# Pairing a minibinder with the N-terminal strand of a NUDIX hydrolase

The target was a NUDIX hydrolase from Deinococcus: MPLSRVIPLKRAAHVYLVQDGHLLLVTERMDDGSIFWGLPGGKARDGESLADAAVRQVKEETGLEMFDLEFISLLEGEMLSMTKHAHYANFARFTGKFRGELQPNDPEVLSAEWIPFDQVMQLVRFGPPPEFEERNPLIWVPTQDFLAGNPKAYYPI

The starting design was a 64-residue minibinder: MEYLVIVFVSKDMTLEEIKEEAKSLYKKVAKEVGLDPSYEGSNILYVKVIDPDGNVRDLNIIKI

Co-folded model of the target and the binder:
Amino acid sequence: MPLSRVIPLKRAAHVYLVQDGHLLLVTERMDDGSIFWGLPGGKARDGESLADAAVRQVKEETGLEMFDLEFISLLEGEMLSMTKHAHYANFARFTGKFRGELQPNDPEVLSAEWIPFDQVMQLVRFGPPPEFEERNPLIWVPTQDFLAGNPKAYYPI
Amino acid sequence: MEYLVIVFVSKDMTLEEIKEEAKSLYKKVAKEVGLDPSYEGSNILYVKVIDPDGNVRDLNIIKI
Repeated sequence: MPLSRVIPLKRAAHVYLVQDGHLLLVTERMDDGSIFWGLPGGKARDGESLADAAVRQVKEETGLEMFDLEFISLLEGEMLSMTKHAHYANFARFTGKFRGELQPNDPEVLSAEWIPFDQVMQLVRFGPPPEFEERNPLIWVPTQDFLAGNPKAYYPI
Repeated sequence: MEYLVIVFVSKDMTLEEIKEEAKSLYKKVAKEVGLDPSYEGSNILYVKVIDPDGNVRDLNIIKI
């Protein structure tokens, strides 16, 4: 009989918002003073759908209102933080339509910026402290594939 | 707090049978590790189903 597992679950949603060959990124200042570049999005609230989490987080972090969301990719798998806490990650990537003007409202977000496609990977690859699972190099492969026009629906991480 | 229960199932199990298996497994493990065995209080459970060949039946997890 197979052994069943119970593991803490982390659900998150991030988005690829595109305008004129530019991808929307957000910045956050890390504890060591460095700047982290990431996709708009973040952790879903307990019980919240991943699509609703995307809409909510994008509004909070960028001021934009998303609608007509399209699912792009699911990233999932067991991850260890640098502090060795095991979690099962279930991270969705969406795109969609949006309206409004950039007005970051989240105190943890320094800026929201439109970045040309050919500059994105140099910004996101050199993220700061490794204890953030979002900096696992495997989670940036889906972004590279998206920018190249070839995202996969499923990425094991 | 959200938890995932990973369940290996036969192909003939219904969704309701799978959810009941997941609830039973959560209660057993919770007692062993000091979590609240009543998941309906402050915890939300999701199930990920893996068939007998080790293949993932769904890309998504199912809330119970």

The site ran along the target's N-terminus, from a loop at Met1 to Ser4 into a strand carrying Arg5, Val6, Ile7, Pro8, Leu9 and Arg11. Target Asp46, Gly47, Glu76 and Tyr88 lay nearby. The binder's first strand paired with the target strand, backbone to backbone, flanked by a helix and a second strand.

Every structure and outcome here came from computation, and none was measured. Each design made several swaps in the binder and was compared with the baseline, the best design up to that point.

## The paired strand and its neighbors

We began with Glu2 to Ala, Leu4 to Glu and Tyr46 to Arg. Together they were predicted to destabilize the complex severely, and no reliable binding arrangement emerged. Binder Glu2 had formed a salt bridge with target Arg11, Tyr46 had hydrogen-bonded to that arginine, and Leu4 had rested against target Ile7, Leu9 and Tyr88. The swaps plausibly replaced Arg11's partners with a repelling charge and pushed an acid into a greasy patch.

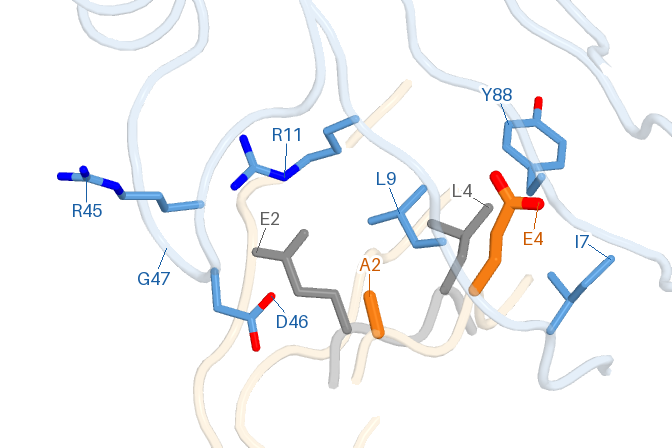
Glu2 to Ala and Leu4 to Glu, laid onto the earlier pose near target Leu9, Arg11 and Tyr88, with old side chains gray, new ones orange and target residues blue. Here and below, any dashes link polar atoms that lie close in one sampled model; the text goes by what most predictions agree on, which may be fewer bonds.

Met1 to Gly, Val9 to Ile and Ser10 to Asp came next. The calculation strongly disfavored them and could not place the binder with confidence. Of these, only binder Met1 had a steady contact, a backbone hydrogen bond to target Asp46. Glycine might have loosened the strand's end, but the contacts explained little.

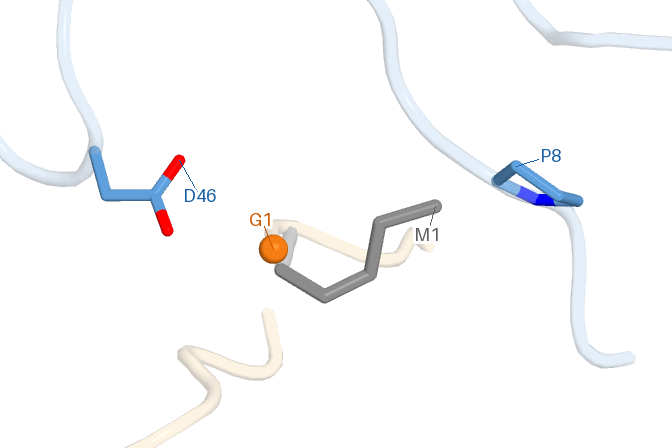
Met1 to Gly, with target Pro8 and Asp46.

The following design combined Phe8 to Tyr, Leu15 to Lys and Val29 to Tyr. It outperformed in silico and became the baseline. Binder Tyr8 kept the old ring's contacts with target Pro2 and Leu3, and also met Ser4, making a backbone hydrogen bond there. Tyr29 lay against target Val6, as valine had, while Lys15 stayed off the interface. A firmer hold on the terminal loop may have outweighed some packing lost elsewhere.

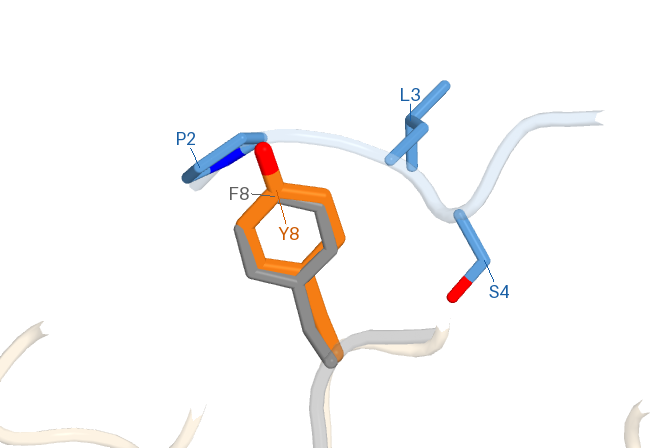
Phe8 to Tyr, with the old binder laid onto the new pose beside target Pro2, Leu3 and Ser4.

Val5 to Phe, Ser42 to Val and Lys48 to Trp were predicted to diminish binding sharply, leaving no dependable pose. Binder Val5 had sat against target Val6, Ser42 had grazed target Asp46, and Lys48 had paired with target Glu76. Tryptophan could not supply that salt bridge, and either new ring may have crowded the strands.

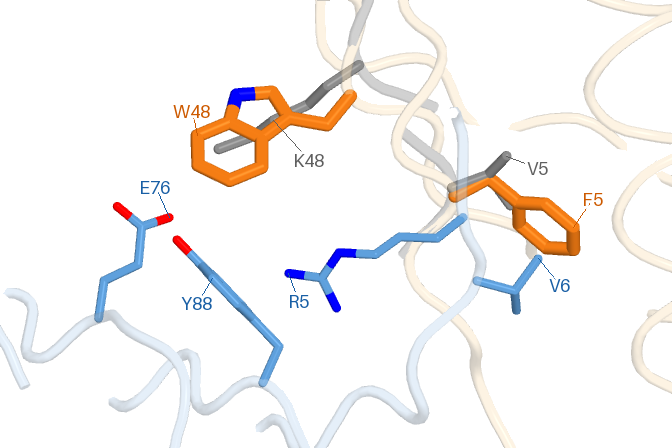
Val5 to Phe and Lys48 to Trp, with target Arg5, Val6, Glu76 and Tyr88.

Then came Val5 to Ala, Val9 to Ile, Ser42 to Pro and Ile44 to Asn. The calculation favored this set, and it was carried forward. Binder Ala5 only brushed target Arg5 and Val6, Asn44 loosened the contact with target Asp46, and Ile9 and Pro42 had no steady partner. The gains appeared elsewhere: binder Leu4 met target Leu9, Ile6 met target Tyr88, and Tyr26 met target Val6. Perhaps less bulk let the binder settle better.

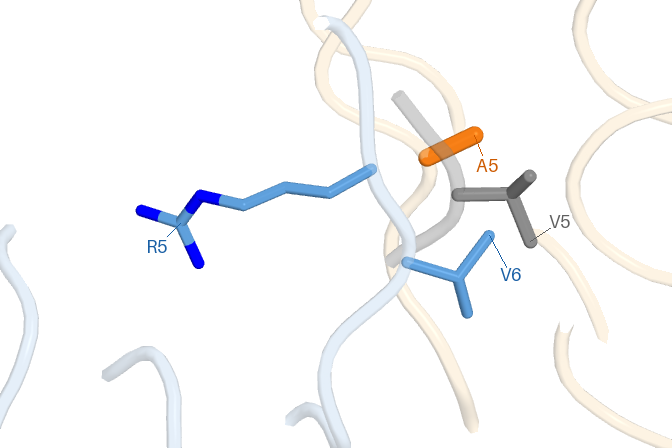
Val5 to Ala, with target Arg5 and Val6.

## The hydrophobic faces and the Arg11 corner

With Tyr3 to His, Leu4 to Tyr and Ile6 to Leu, the design underperformed badly in silico and lacked a credible pose. Binder Tyr3 had covered target Val6 and Pro8 on one face of the sheet, while Leu4 and Ile6 had met target Tyr88 on the other. A more polar ring at position 3 and a bulkier one at 4 may have disturbed both faces.

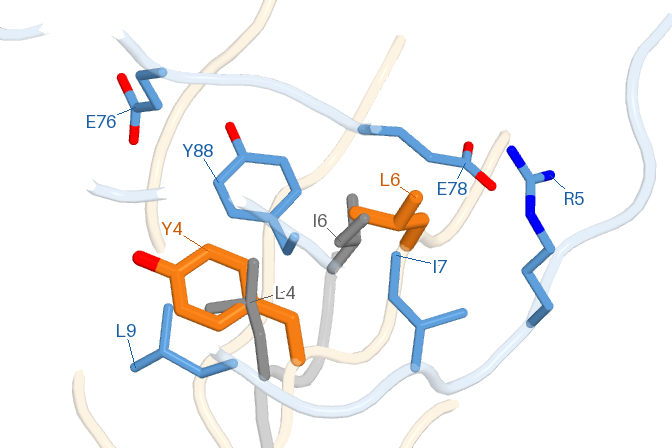
Leu4 to Tyr and Ile6 to Leu, with target Arg5, Ile7, Leu9 and Tyr88.

Tyr3 to Trp, Asn43 to Asp and Tyr46 to Glu were also predicted to destabilize the complex greatly, with no trustworthy placement. Binder Asn43 had made no lasting contact. Glutamate at 46 could in principle pair with target Arg11, but it gave up the ring that had covered target Leu9. Tryptophan may also have fitted poorly over target Val6 and Pro8.

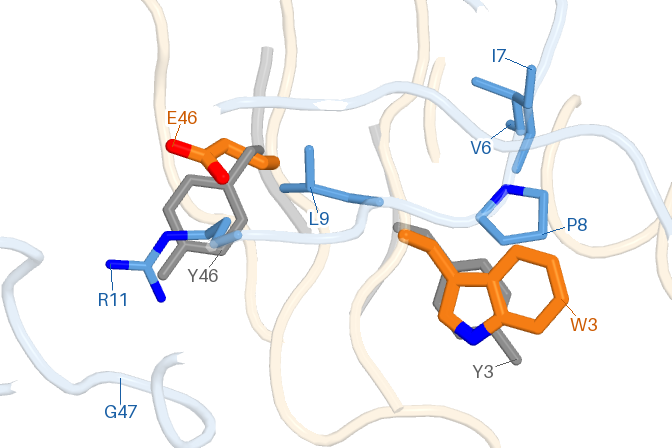
Tyr3 to Trp and Tyr46 to Glu, with target Val6, Pro8, Leu9 and Arg11.

Next we had Glu2 to Ile, Leu25 to Arg and Leu59 to Ala, which the calculation disfavored heavily. Binder Ile2 kept the backbone pairing with target Leu9 but lost the salt bridge to target Arg11 and the hydrogen bond to target Gly47. Ala59 no longer reached target Tyr154. Binder Arg25 gained a hydrogen bond to target Ser4's backbone, and Lys63 a salt bridge to target Asp46, apparently too little to compensate.

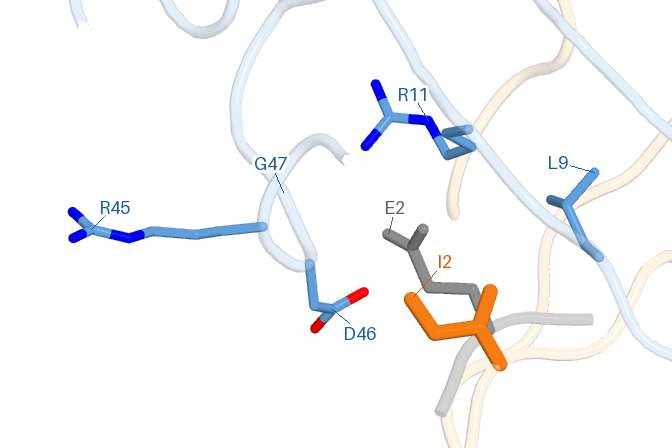
Glu2 to Ile, with target Leu9, Arg11, Asp46 and Gly47.

For Glu2 to Asp, Leu4 to Lys and Ala5 to Leu, predicted binding diminished steeply, and the binder's position was uncertain. Aspartate kept the charge but may have been too short to reach target Arg11. Lysine brought a charge toward target Leu9 and Tyr88, and leucine added bulk beside target Val6.

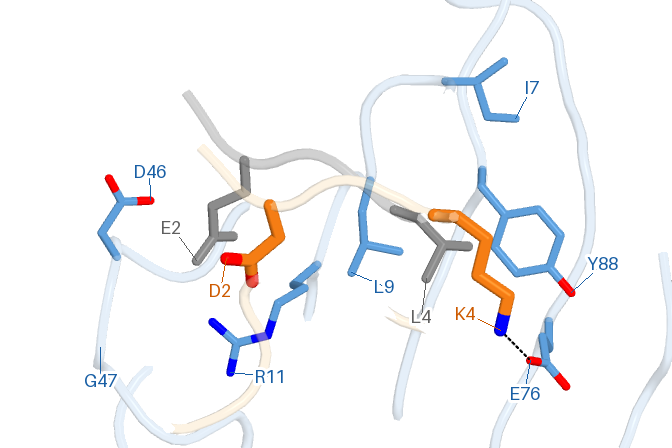
Glu2 to Asp and Leu4 to Lys, with target Leu9, Arg11, Asp46 and Tyr88.

Leu4 to Ile, Tyr29 to Val and Asn43 to Asp underperformed in silico by a wide margin. Yet binder Ile4 kept leucine's backbone pairing with target Ile7 and its contacts with target Leu9 and Tyr88. Val29 still touched target Val6, and Asp43 stayed clear. The contacts did not account for the drop.

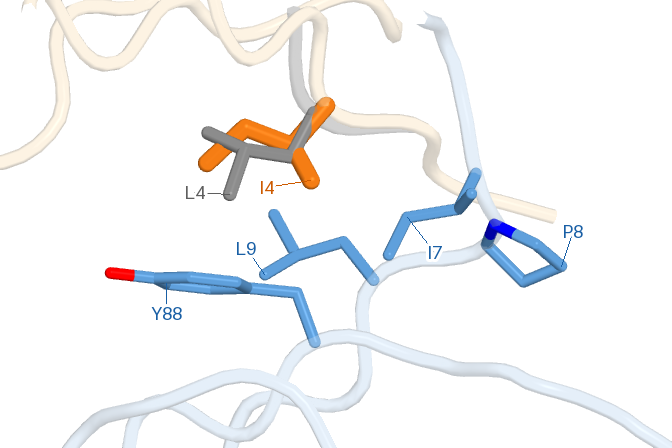
Leu4 to Ile, with target Ile7, Pro8, Leu9 and Tyr88.

Glu2 to Arg, Leu4 to Phe and Val56 to Met were strongly disfavored by the calculation, which found no convincing pose. Arginine could complement target Asp46 but would probably repel target Arg11. Phenylalanine may have overfilled leucine's place, while binder Val56 had only skimmed target Glu76.

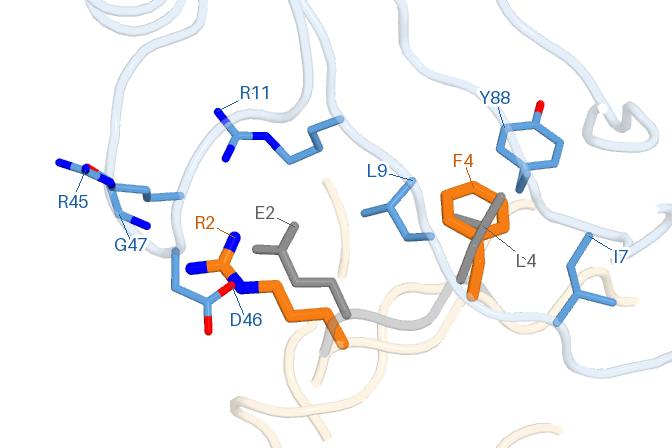
Glu2 to Arg and Leu4 to Phe, with target Leu9, Arg11, Asp46 and Tyr88.

## The binder's loops and both ends of the paired strand

The design with Met13 to Leu, Glu40 to Asp and Val56 to Ser was predicted to stabilize the complex, and it became the baseline. None of these new loop residues held a steady contact with the target, and Ser56 dropped the faint one with target Glu76. Binder Tyr8, however, now reached target Met1 too. Any benefit was probably indirect.

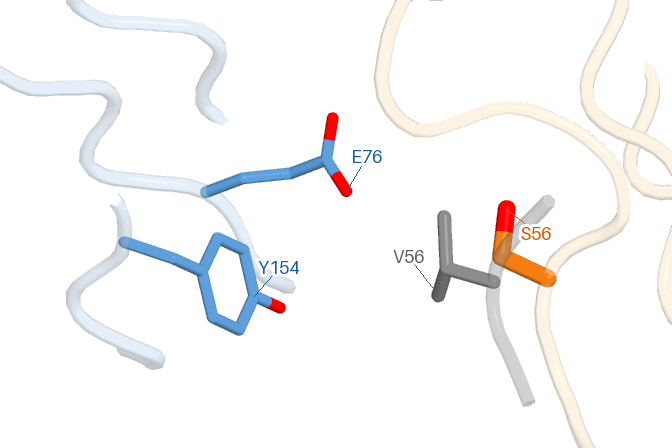
Val56 to Ser, with target Glu76 and Tyr154.

Ile6 to Leu, Tyr8 to Gly, Tyr29 to Trp and Tyr46 to Gln were predicted to diminish binding greatly. Binder Gly8 kept only the backbone bond to target Ser4, and Gln46 let go of target Leu9 and Arg11. Leu6 lost its pairing with target Arg5 and, like Trp29, lay against target Val6. The binder shifted, with Tyr3 replacing Glu2 as target Leu9's backbone partner. Losing a ring at each end may have let the strand slip.

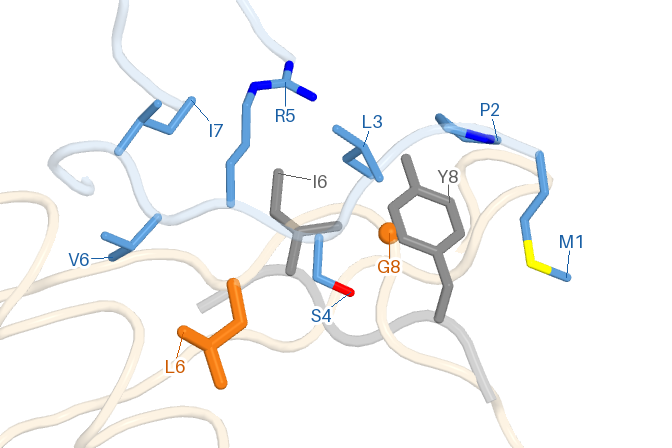
Tyr8 to Gly and Ile6 to Leu, with target Met1 through Ile7.

Tyr8 to Asn, Tyr46 to Trp and Asn60 to Asp underperformed in silico, though less drastically. Binder Asn8 hydrogen-bonded to target Pro2's backbone and kept the Ser4 bond, but lost the ring's broad packing. Trp46 still covered target Leu9 and Arg11 without the hydrogen bond, and Asp60 lost a slight touch on target Leu74. Keeping a ring at 46 perhaps limited the damage.

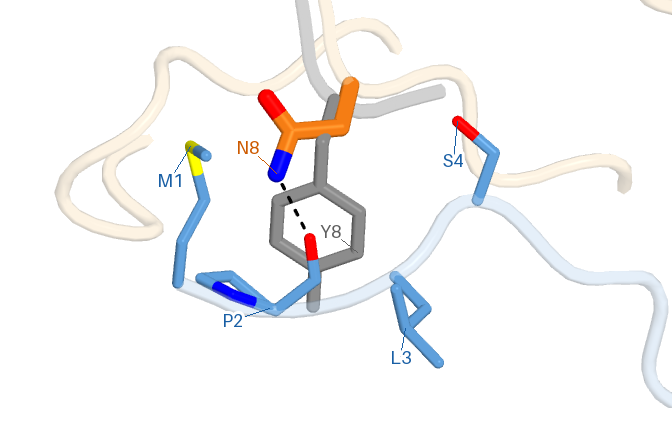
Tyr8 to Asn, with target Met1, Pro2, Leu3 and Ser4.

The calculation came down heavily against Glu2 to Asp, Tyr29 to Asp and Tyr46 to Phe, and gave no secure pose. A shorter acid and a ring lacking its hydroxyl could both have weakened the hold on target Arg11. Binder Asp29 also put a charge where tyrosine had met the nonpolar target Val6.

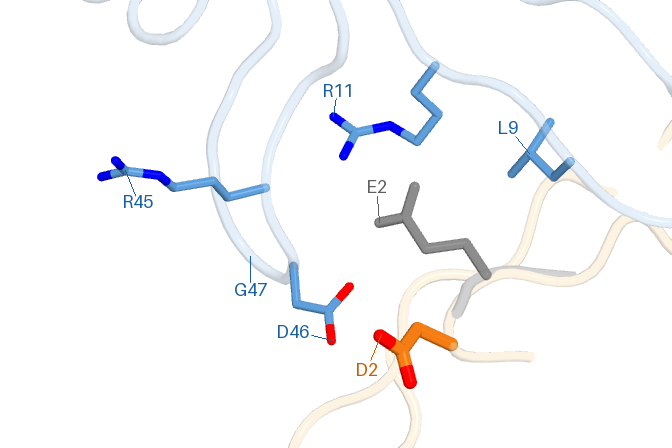
Glu2 to Asp, with target Leu9, Arg11, Asp46 and Gly47.

Leu4 to Ala, Tyr8 to Gln and Lys48 to Leu were predicted to destabilize the complex substantially. Binder Ala4 kept its backbone pairing and touched target Leu9, but lost side-chain contact with target Ile7 and Tyr88. Gln8 held target Leu3 and Ser4 while releasing Met1 and Pro2. Leu48 stayed against target Tyr88 without the salt bridge to Glu76. Strand pairing alone seemed insufficient.

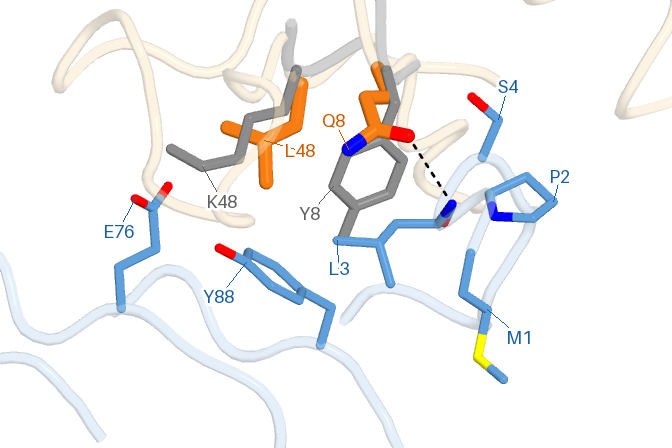
Tyr8 to Gln and Lys48 to Leu, with target Met1 through Ser4, Glu76 and Tyr88.

## What the target wants

The best design was the baseline completed by Met13 to Leu, Glu40 to Asp and Val56 to Ser: MEYLAIVYISKDLTKEEIKEEAKSLYKKYAKEVGLDPSYDGPNNLYVKVIDPDGNSRDLNIIKI

It also carried Tyr8, Lys15 and Tyr29, along with Ala5, Ile9, Pro42 and Asn44. It far outperformed the start in silico, with a confidently modelled interface.

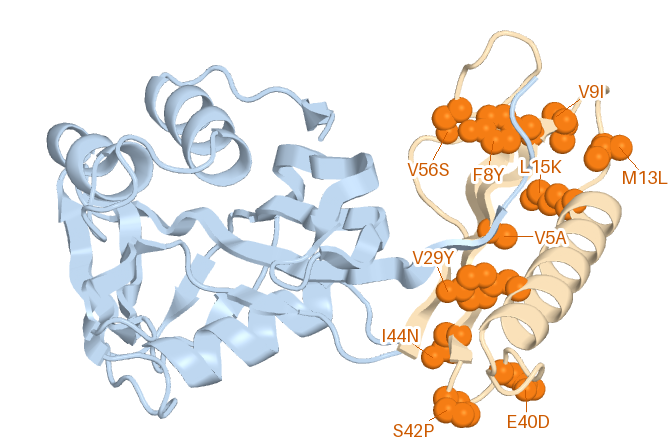
The final complex, with the target pale blue, the binder pale orange and side chains that differ from the start as orange spheres.

No swap was tested alone, so these preferences remained inferences. The predictions favored a strand paired through binder positions 2, 4 and 6 with target Leu9, Ile7 and Arg5. At one end, they favored binder Glu2 and Tyr46 engaging target Arg11, and at the other, a tyrosine at 8 spread across the target's terminal loop.

In between, they favored binder Leu4 and Ile6 against target Tyr88, Lys48 beside target Glu76, tyrosines at 3 and 29 over target Val6, and a small side chain at 5. The calculation disfavored designs that shortened, neutralized or reversed the acid at 2, altered Leu4 even conservatively, added bulk at 5, or gave up the tyrosine at 8 or 46.